Biochemist: The target is a SWIM-type domain-containing protein from Planctomycetota, possibly just one domain, and the binder is an antibody Fv.

Target: MENVKAPTRTIRLVRPPNADGVGVFCLDIDGKCQFYTFLEIRCEIGGRGFAVHRLGQGELYHVRVGAPENTSCECLGFLRWGRCKHIAGLAALIRKGELPTRL

Starting Fv: VH: QVQLVQSGAEVKKPGASVKVSCKASGYTFTKFVINWVRQATGQGLEWMGWINTEEGGTGYAQKFQGRVTMTRNTSISTAYMELSSLRSEDTAVYYCARYSYSEEYESRAYWGQGTTVTVSS VL: QSVLTQPPSVSAAPGQKVTISCSGSSSNIGRDDVSWYQQLPGTAPKLLIYDDDERASGIPDRFSGSKSGTSATLGITGLQTGDEADYYCGTIDSSGIVEMVFGGGTKLTVL

Modelled complex:
């Protein structure tokens, strides 16, 4: 009867975009923080596009956030499941109004 | 075979600037950030910052804000680190590094060979 | 001074086990993954451990990492003379500007 509880995930903007346009968000999973940089990039195919990397790692991912048909990520989680923490993090920041309006 | 090859050793006077280059090969340059780390003689590692190689955005350690500029030229797969207003305590070996810890890539860090910068009067 | 504290040196005989500690705080080790690096004399650092306890590609299983609270530990068993090097822990520190930090380093001597 009892379900195994899913990990608690909290999304927090740690640093708003600076003069270079680079911001940082934290993904807190059961008390363990992962810090991601993000930089909004030009996206002409729908949605808002972002270049994302986890601090301490090197891979750059392109993330698109918008309507379901305009939402994607280059990471393995998205390619396998159609969803990922990178999309979730950016979408949460957008819903909270914490990112600037794209020009 | 991923490779990061850095420019040669430099000798500078206090107050000058130095620009170190880091040429990448063996992978798609714009798929990974480049980190810069330095190490003074007989001292530990000190992280300086990173650059997004595709878009050019940067993040610098607080200690180097205002003195460091990181750039890149994607057409030749080369990253640069420029440090200004040099002092004797900036004497160090400067490394570029590309990390890969994700499920999608081999779990390795790739470091350049290091560039010795000596600041003396 | 580094925000991550490591002993300056450790030593042990060939074949023995050694541990190297890295002490931090709730703003770094307590909240983010720890990496470990080996630096042989005259070379660039080499990644040994990432995500607290995962071995990098090609690293033998006699190297191990662990974390408890705000402290991390690198373990090396079956010591060989070729293990003589400097060892650094690294992580993300969020007490100020979010940035990568390294420990001060530990010199391992194999006697």
């Amino acid at each position: 009867m009892e379900n195994v509880k899913a990990p608690t995930r909290t999304i927090r903007l740690v640093r708003p975009p600076n003069a270079d346009g680079v911001g940082v968000f934290c993904l807190d999973i059961d008390g363990k923080c992962q810090f991601y940089t993000f930089l909004e990039i030009r996206c002409e195919i729908g949605g808002r596009g972002f270049a994302v990397h986890r601090l301490g790692q090197g891979e750059l991912y392109h993330v698109r956030v918008g309507a379901p048909e305009n939402t994607s990520c280059e990471c393995l989680g998205f390619l396998r499941w159609g969803r990922c923490k990178h999309i979730a993090g950016l979408a949460a920041l957008i819903r909270k109004g914490e990112l600037p309006t794209r020009l | 075979q991923v490779q990061l090859v850095q420019s040669g050793a430099e000798v500078k006077k206090p107050g000058a600037s130095v620009k170190v280059s880091c040429k990448a090969s063996g992978y798609t340059f714009t798929k990974f950030v480049i980190n810069w780390v330095r190490q003074a003689t007989g001292q530990g590692l000190e992280w300086m910052g990173w650059i997004n190689t595709e878009e050019g955005g940067t993040g610098y350690a607080q200690k180097f804000q205002g003195r460091v500029t990181m750039t890149r030229n994607t057409s030749i797969s080369t990253a640069y680190m420029e440090l200004s207003s040099l002092r004797s305590e900036d004497t160090a070996v400067y490394y570029c590094a590309r990390y890969s810890y994700s499920e999608e890539y081999e779990s390795r860090a790739y470091w350049g060979q290091g560039t010795t910068v000596t600041v003396s009067s | 001074q580094s925000v991550l504290t490591q002993p300056p040196s450790v030593s042990a005989a060939p074949g023995q086990k050694v541990t190297i500690s890295c002490s931090g705080s709730s703003s770094n080790i307590g909240r983010d993954d720890v990496s470990w690096y080996q630096q042989l004399p005259g070379t660039a650092p080499k990644l040994l451990i990432y995500d607290d306890d995962e071995r990098a590609s090609g690293i033998p299983d006699r190297f191990s990492g662990s974390k408890s609270g705000t402290s991390a530990t690198l373990g090396i068993t079956g010591l060989q003379t070729g293990d003589e090097a400097d060892y650094y822990c690294g992580t993300i520190d969020s007490s100020g500007i979010v940035e990568m930090v390294f420990g001060g380093g530990t010199k391992l001597t194999v006697l």

Where is the site?

Structural biologist: It covers a face of strands, including Phe35 and His53, and the loop from Leu55 to Leu60. Antibody residues carry H: or L: for heavy or light chain, target residues have no prefix, and numbering is sequential along each chain. The structures and binding outcomes are all predictions, with no measurements behind them.

Biochemist: What does H:T58V do?

Structural biologist: H:Thr58, in CDR-H2, hydrogen-bonds to Asp20. Predicted binding is about the same with valine, so the starting design remains the baseline. Valine loses that bond and only grazes Val22, suggesting the bond contributes little.

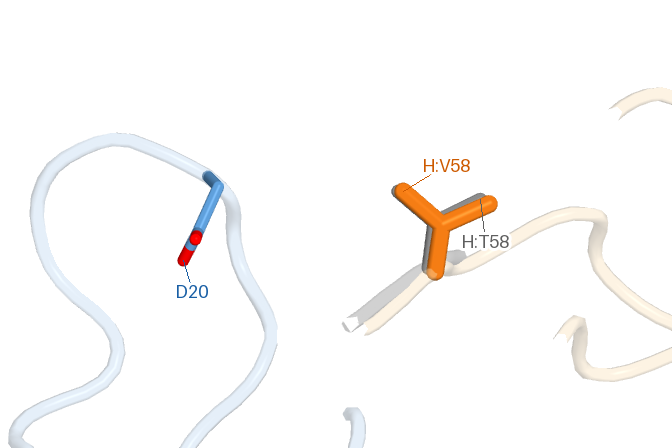
H:T58V beside Asp20, with the old side chain gray, the new one orange and target residues blue. The close-ups each come from a single predicted structure, whose polar contacts are dashed; some don't hold up in repeat predictions, and the text doesn't count them.

Biochemist: And H:K31F with L:D32L?

Structural biologist: In CDR-H1, H:Lys31 makes a backbone hydrogen bond with Leu60; in CDR-L1, L:Asp32 brushes Cys33, Gln34 and Phe35. The modelled interaction hardly changes, and neither substitution is kept. Phenylalanine preserves the backbone bond and leucine rests against Cys33 and Phe35, but H:Tyr99 loses its bond to Gly58 and H:Glu104 its contacts with Tyr61. Gains and losses may cancel.

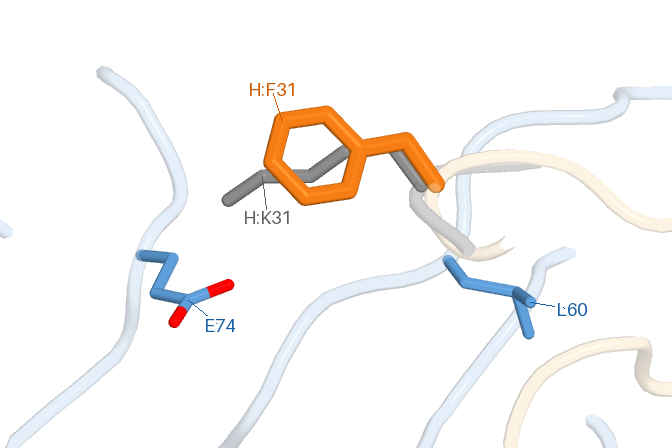
H:K31F with Leu60 and Glu74.

Biochemist: What about L:V98P?

Structural biologist: L:Val98, in CDR-L3, lies against Phe35 and Leu55. This mutant is a better predicted binder and becomes the baseline. Proline keeps Phe35 and trades Leu55 for Val14. Its ring may fit this hydrophobic patch better while stiffening the loop.

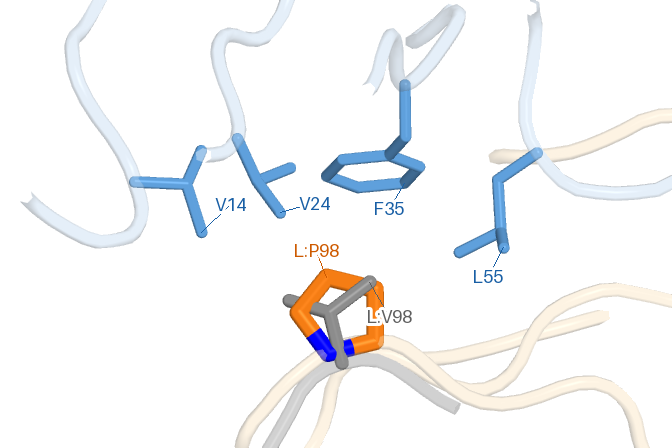
L:V98P among Val14, Val24, Phe35 and Leu55.

Biochemist: How does H:E104D fare?

Structural biologist: H:Glu104, in CDR-H3, touches Tyr61, Cys75 and Leu76, hydrogen-bonding to Tyr61 and the Leu76 backbone. Shortening it is predicted to strengthen binding, so aspartate is carried forward. Both bonds survive, H:Tyr101 and H:Ser102 gain backbone hydrogen bonds to Glu59, and L:Asp51 gains a salt bridge with Arg54. The shorter acid probably lets the loop settle closer.

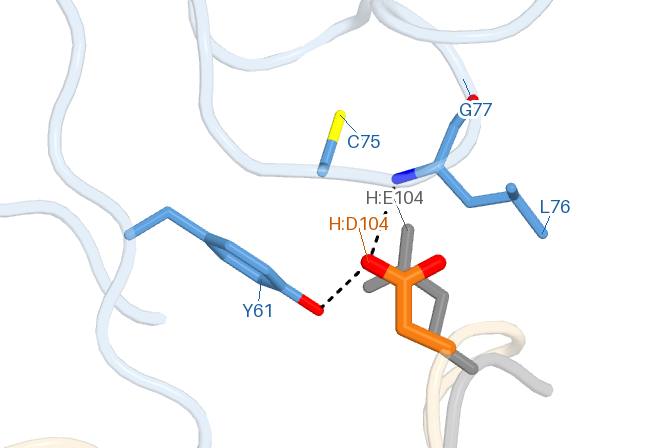
H:E104D with Tyr61, Cys75 and Leu76.

Biochemist: And reversing that charge with H:D104K?

Structural biologist: H:Asp104 holds Tyr61 and the Leu76 backbone. With lysine, predicted binding is weaker, so aspartate stays. Lysine forms a salt bridge with Glu59 and bonds to the Glu74 backbone instead, while H:Ser100, H:Tyr101 and H:Ser102 each lose a hydrogen bond to Glu59. The new charge pair seems to disrupt a more valuable network.

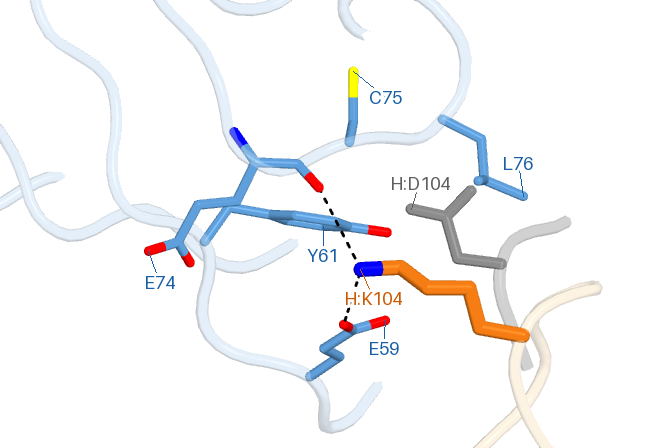
H:D104K with Glu59, Tyr61, Glu74 and Leu76.

Biochemist: What happens with L:D32A?

Structural biologist: L:Asp32 now skims Cys33, Gln34, Phe35 and Arg54. Alanine is expected to enhance affinity and joins the baseline. It touches Cys33 and Phe35 only lightly, so the likely benefit is removing a charge that sheds water without finding a good partner.

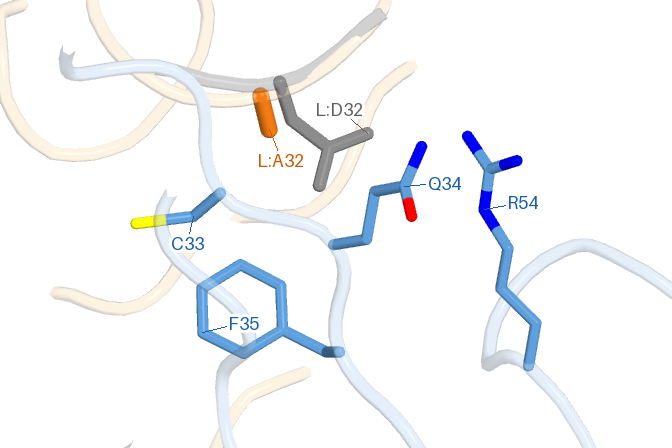
L:D32A near Cys33, Gln34, Phe35 and Arg54.

Biochemist: And L:I97E?

Structural biologist: L:Ile97, in CDR-L3, leans on Arg15. Expected affinity is essentially unchanged, and isoleucine remains. Glutamate keeps the contact and adds a salt bridge to Arg15, which perhaps only repays the cost of desolvating the charges.

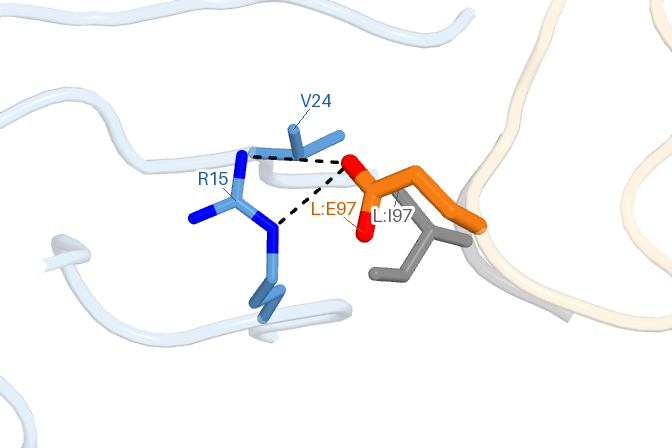
L:I97E with Arg15 and Val24.

Biochemist: What does H:Y99N do?

Structural biologist: H:Tyr99, in CDR-H3, lies along Gly56 and Gln57 and pairs its backbone with that of Gly58. The mutant is a comparable predicted binder and is set aside. Asparagine retains the Gly58 bond and Gln57 contact and hydrogen-bonds to the Gly56 backbone, so the ring appears replaceable.

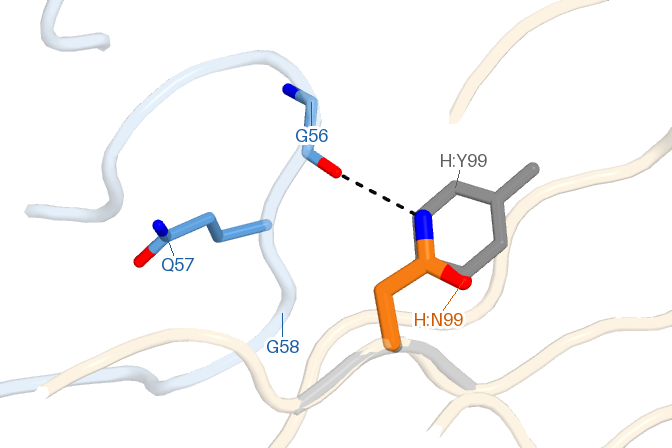
H:Y99N alongside Gly56, Gln57 and Gly58.

Biochemist: How about L:R31K?

Structural biologist: L:Arg31, in CDR-L1, contacts Cys33, shares a backbone hydrogen bond with it, and sits near the similarly charged Arg12. Predicted binding stays level, so the baseline stands. Lysine reproduces all of this, including any repulsion, which probably explains the tie.

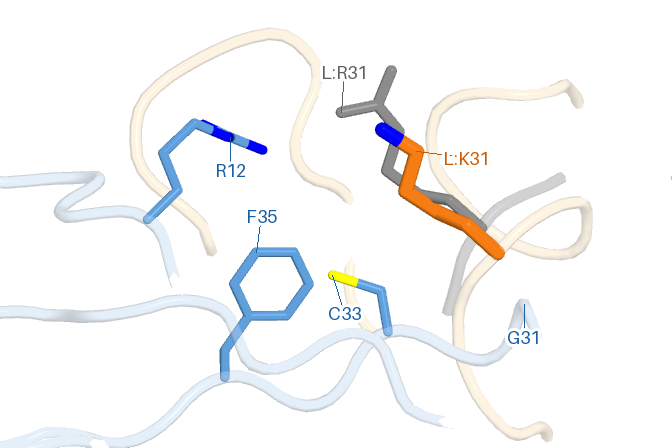
L:R31K near Arg12 and Cys33.

Biochemist: And L:A32Y?

Structural biologist: L:Ala32 just reaches Cys33 and Phe35. With tyrosine, the modelled interaction gets far weaker, and alanine is retained. No reliable bound arrangement emerges, so I cannot describe new contacts. The ring may simply be too large for the space.

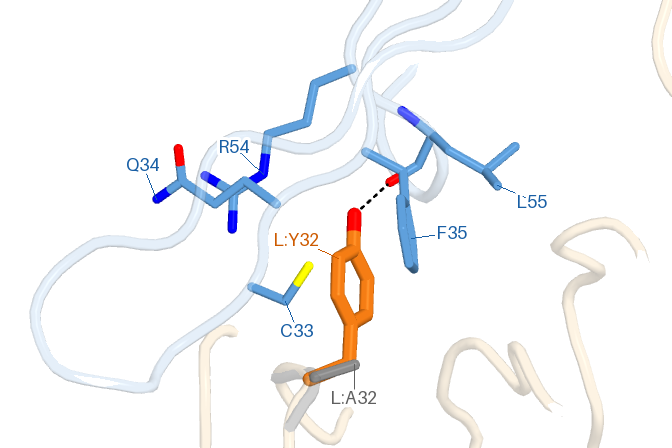
L:A32Y with Cys33, Phe35, Arg54 and Leu55.

Biochemist: What about H:E54K together with H:Y101L?

Structural biologist: H:Glu54, in CDR-H2, hydrogen-bonds to His62. H:Tyr101, in CDR-H3, covers Gly56 and Gln57, and its backbone bonds to Glu59. Predicted binding is stronger, and both substitutions enter the baseline. Lysine rests against His62, whose hydrogen bond passes to H:Glu55. Leucine keeps the Gln57 contact and Glu59 bond, and H:Ser102 now presses against Glu59. Either local adjustment could be responsible, since neither substitution appears alone.

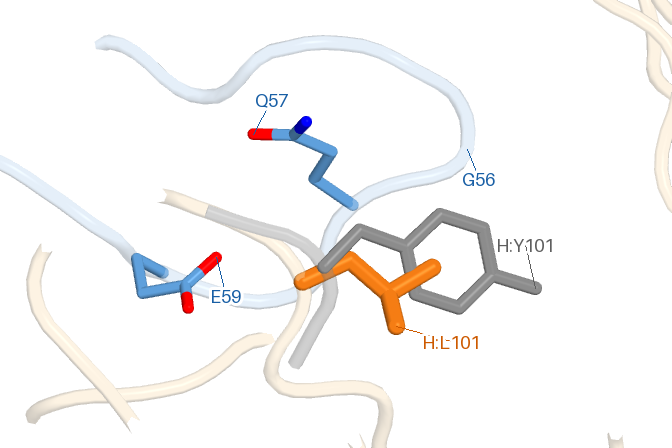
H:Y101L beside Gly56, Gln57 and Glu59.

Biochemist: And H:L101G?

Structural biologist: H:Leu101 has those contacts with Gln57 and Glu59. Glycine makes little difference to predicted binding, so leucine stays. It scarcely reaches Gln57, the backbone bond goes, and H:Ser102 loses a hydrogen bond to Glu59. The contacts don't explain why this is tolerated.

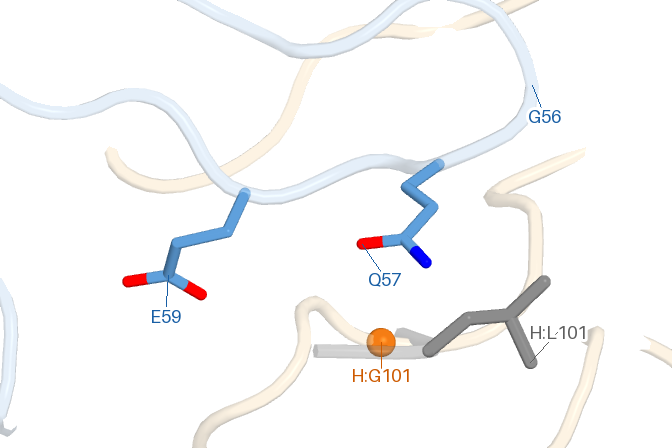
H:L101G with Gly56, Gln57 and Glu59.

Biochemist: How does L:A32V compare?

Structural biologist: Again, L:Ala32 has only glancing contact with Cys33 and Phe35. The modelled interaction holds steady, and the baseline keeps alanine. Valine sits more firmly on Phe35, but the salt bridges from L:Asp33 to Lys32 and L:Asp51 to Arg54 disappear. Modest bulk seems to buy packing at its neighbours' expense.

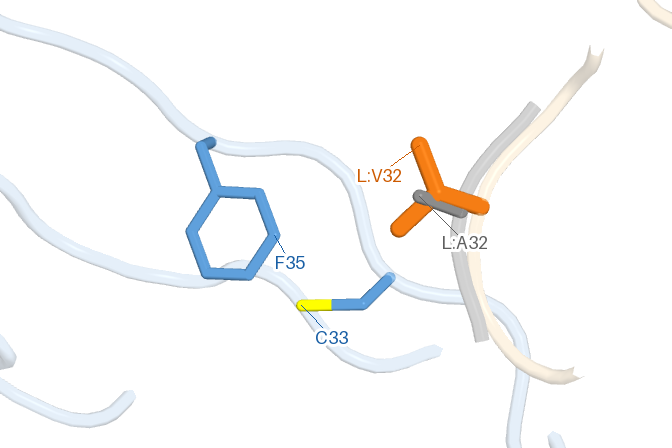
L:A32V next to Cys33 and Phe35.

Biochemist: What does L:S94E do?

Structural biologist: L:Ser94, in CDR-L3, touches Phe35. Expected affinity is similar with glutamate, which is not adopted. It keeps Phe35 and forms a salt bridge with Arg12, while H:Val33 loses its packing against Leu60, possibly offsetting the gain.

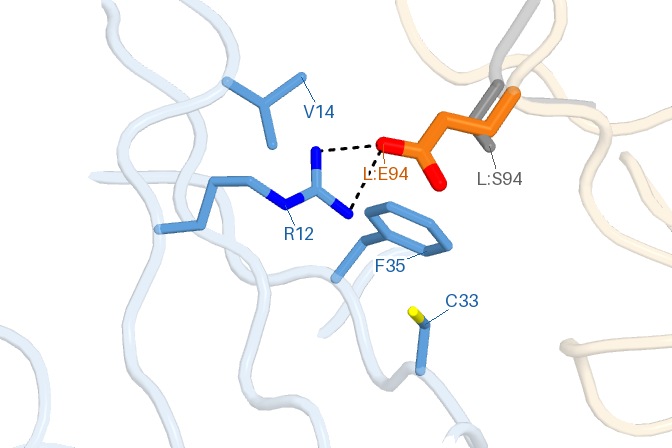
L:S94E with Arg12, Val14, Cys33 and Phe35.

Biochemist: And L:G30T with L:D52W?

Structural biologist: L:Gly30, in CDR-L1, grazes Gly31, and L:Asp52, in CDR-L2, forms a salt bridge with Lys32. The pair leaves predicted binding much as it is, and neither is kept. Threonine makes no consistent contact, tryptophan only brushes Lys32, and L:Asp33 also loses its bridge to Lys32. Those bridges may contribute little overall.

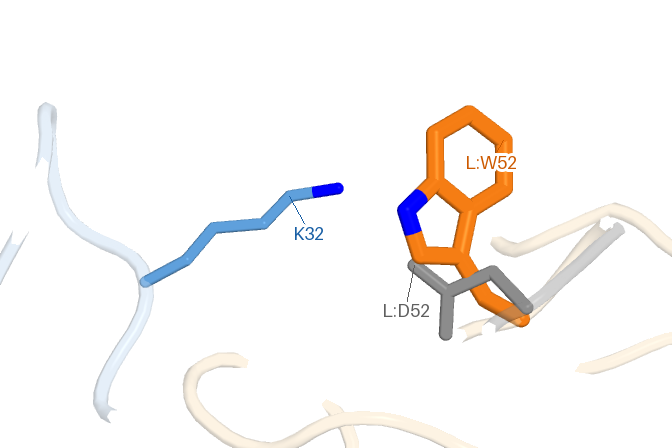
L:D52W beside Lys32.

Biochemist: Which design is best overall?

Structural biologist: The one carrying H:E54K, H:Y101L, H:E104D, L:D32A and L:V98P. It is a far better predicted binder than the start, with a confidently modelled interface.

Its sequence: VH: QVQLVQSGAEVKKPGASVKVSCKASGYTFTKFVINWVRQATGQGLEWMGWINTKEGGTGYAQKFQGRVTMTRNTSISTAYMELSSLRSEDTAVYYCARYSLSEDYESRAYWGQGTTVTVSS VL: QSVLTQPPSVSAAPGQKVTISCSGSSSNIGRADVSWYQQLPGTAPKLLIYDDDERASGIPDRFSGSKSGTSATLGITGLQTGDEADYYCGTIDSSGIPEMVFGGGTKLTVL

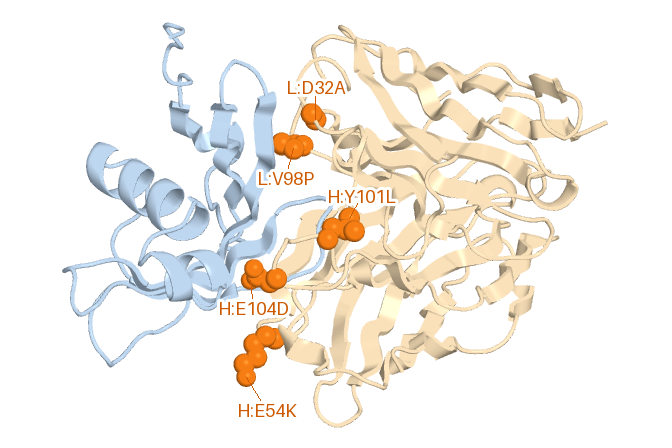
The whole final complex, with the target pale blue, the binder pale orange and side chains that differ from the start as orange spheres.

Biochemist: So what does this target want from a binder?

Structural biologist: The predictions favor a heavy chain that grips the target loop through backbone bonds from H:Lys31, H:Val33 and H:Tyr99, with H:Trp50 against Val22, Thr37 and His53. They prefer a short acid, H:Asp104, facing Tyr61 and Leu76, with H:Leu101 and H:Ser102 bonding to Glu59. H:Lys54 and H:Leu101 are favored together, though glycine can replace that leucine.

On the light chain, they favor L:Pro98 against Val14 and Phe35, and a small, uncharged residue like L:Ala32 beside Cys33, while nearby acids meet Arg54 and Lys32. They argue against tyrosine in place of L:Ala32 and lysine in place of H:Asp104. Extra salt bridges to Arg12 or Arg15 bring no clear predicted gain.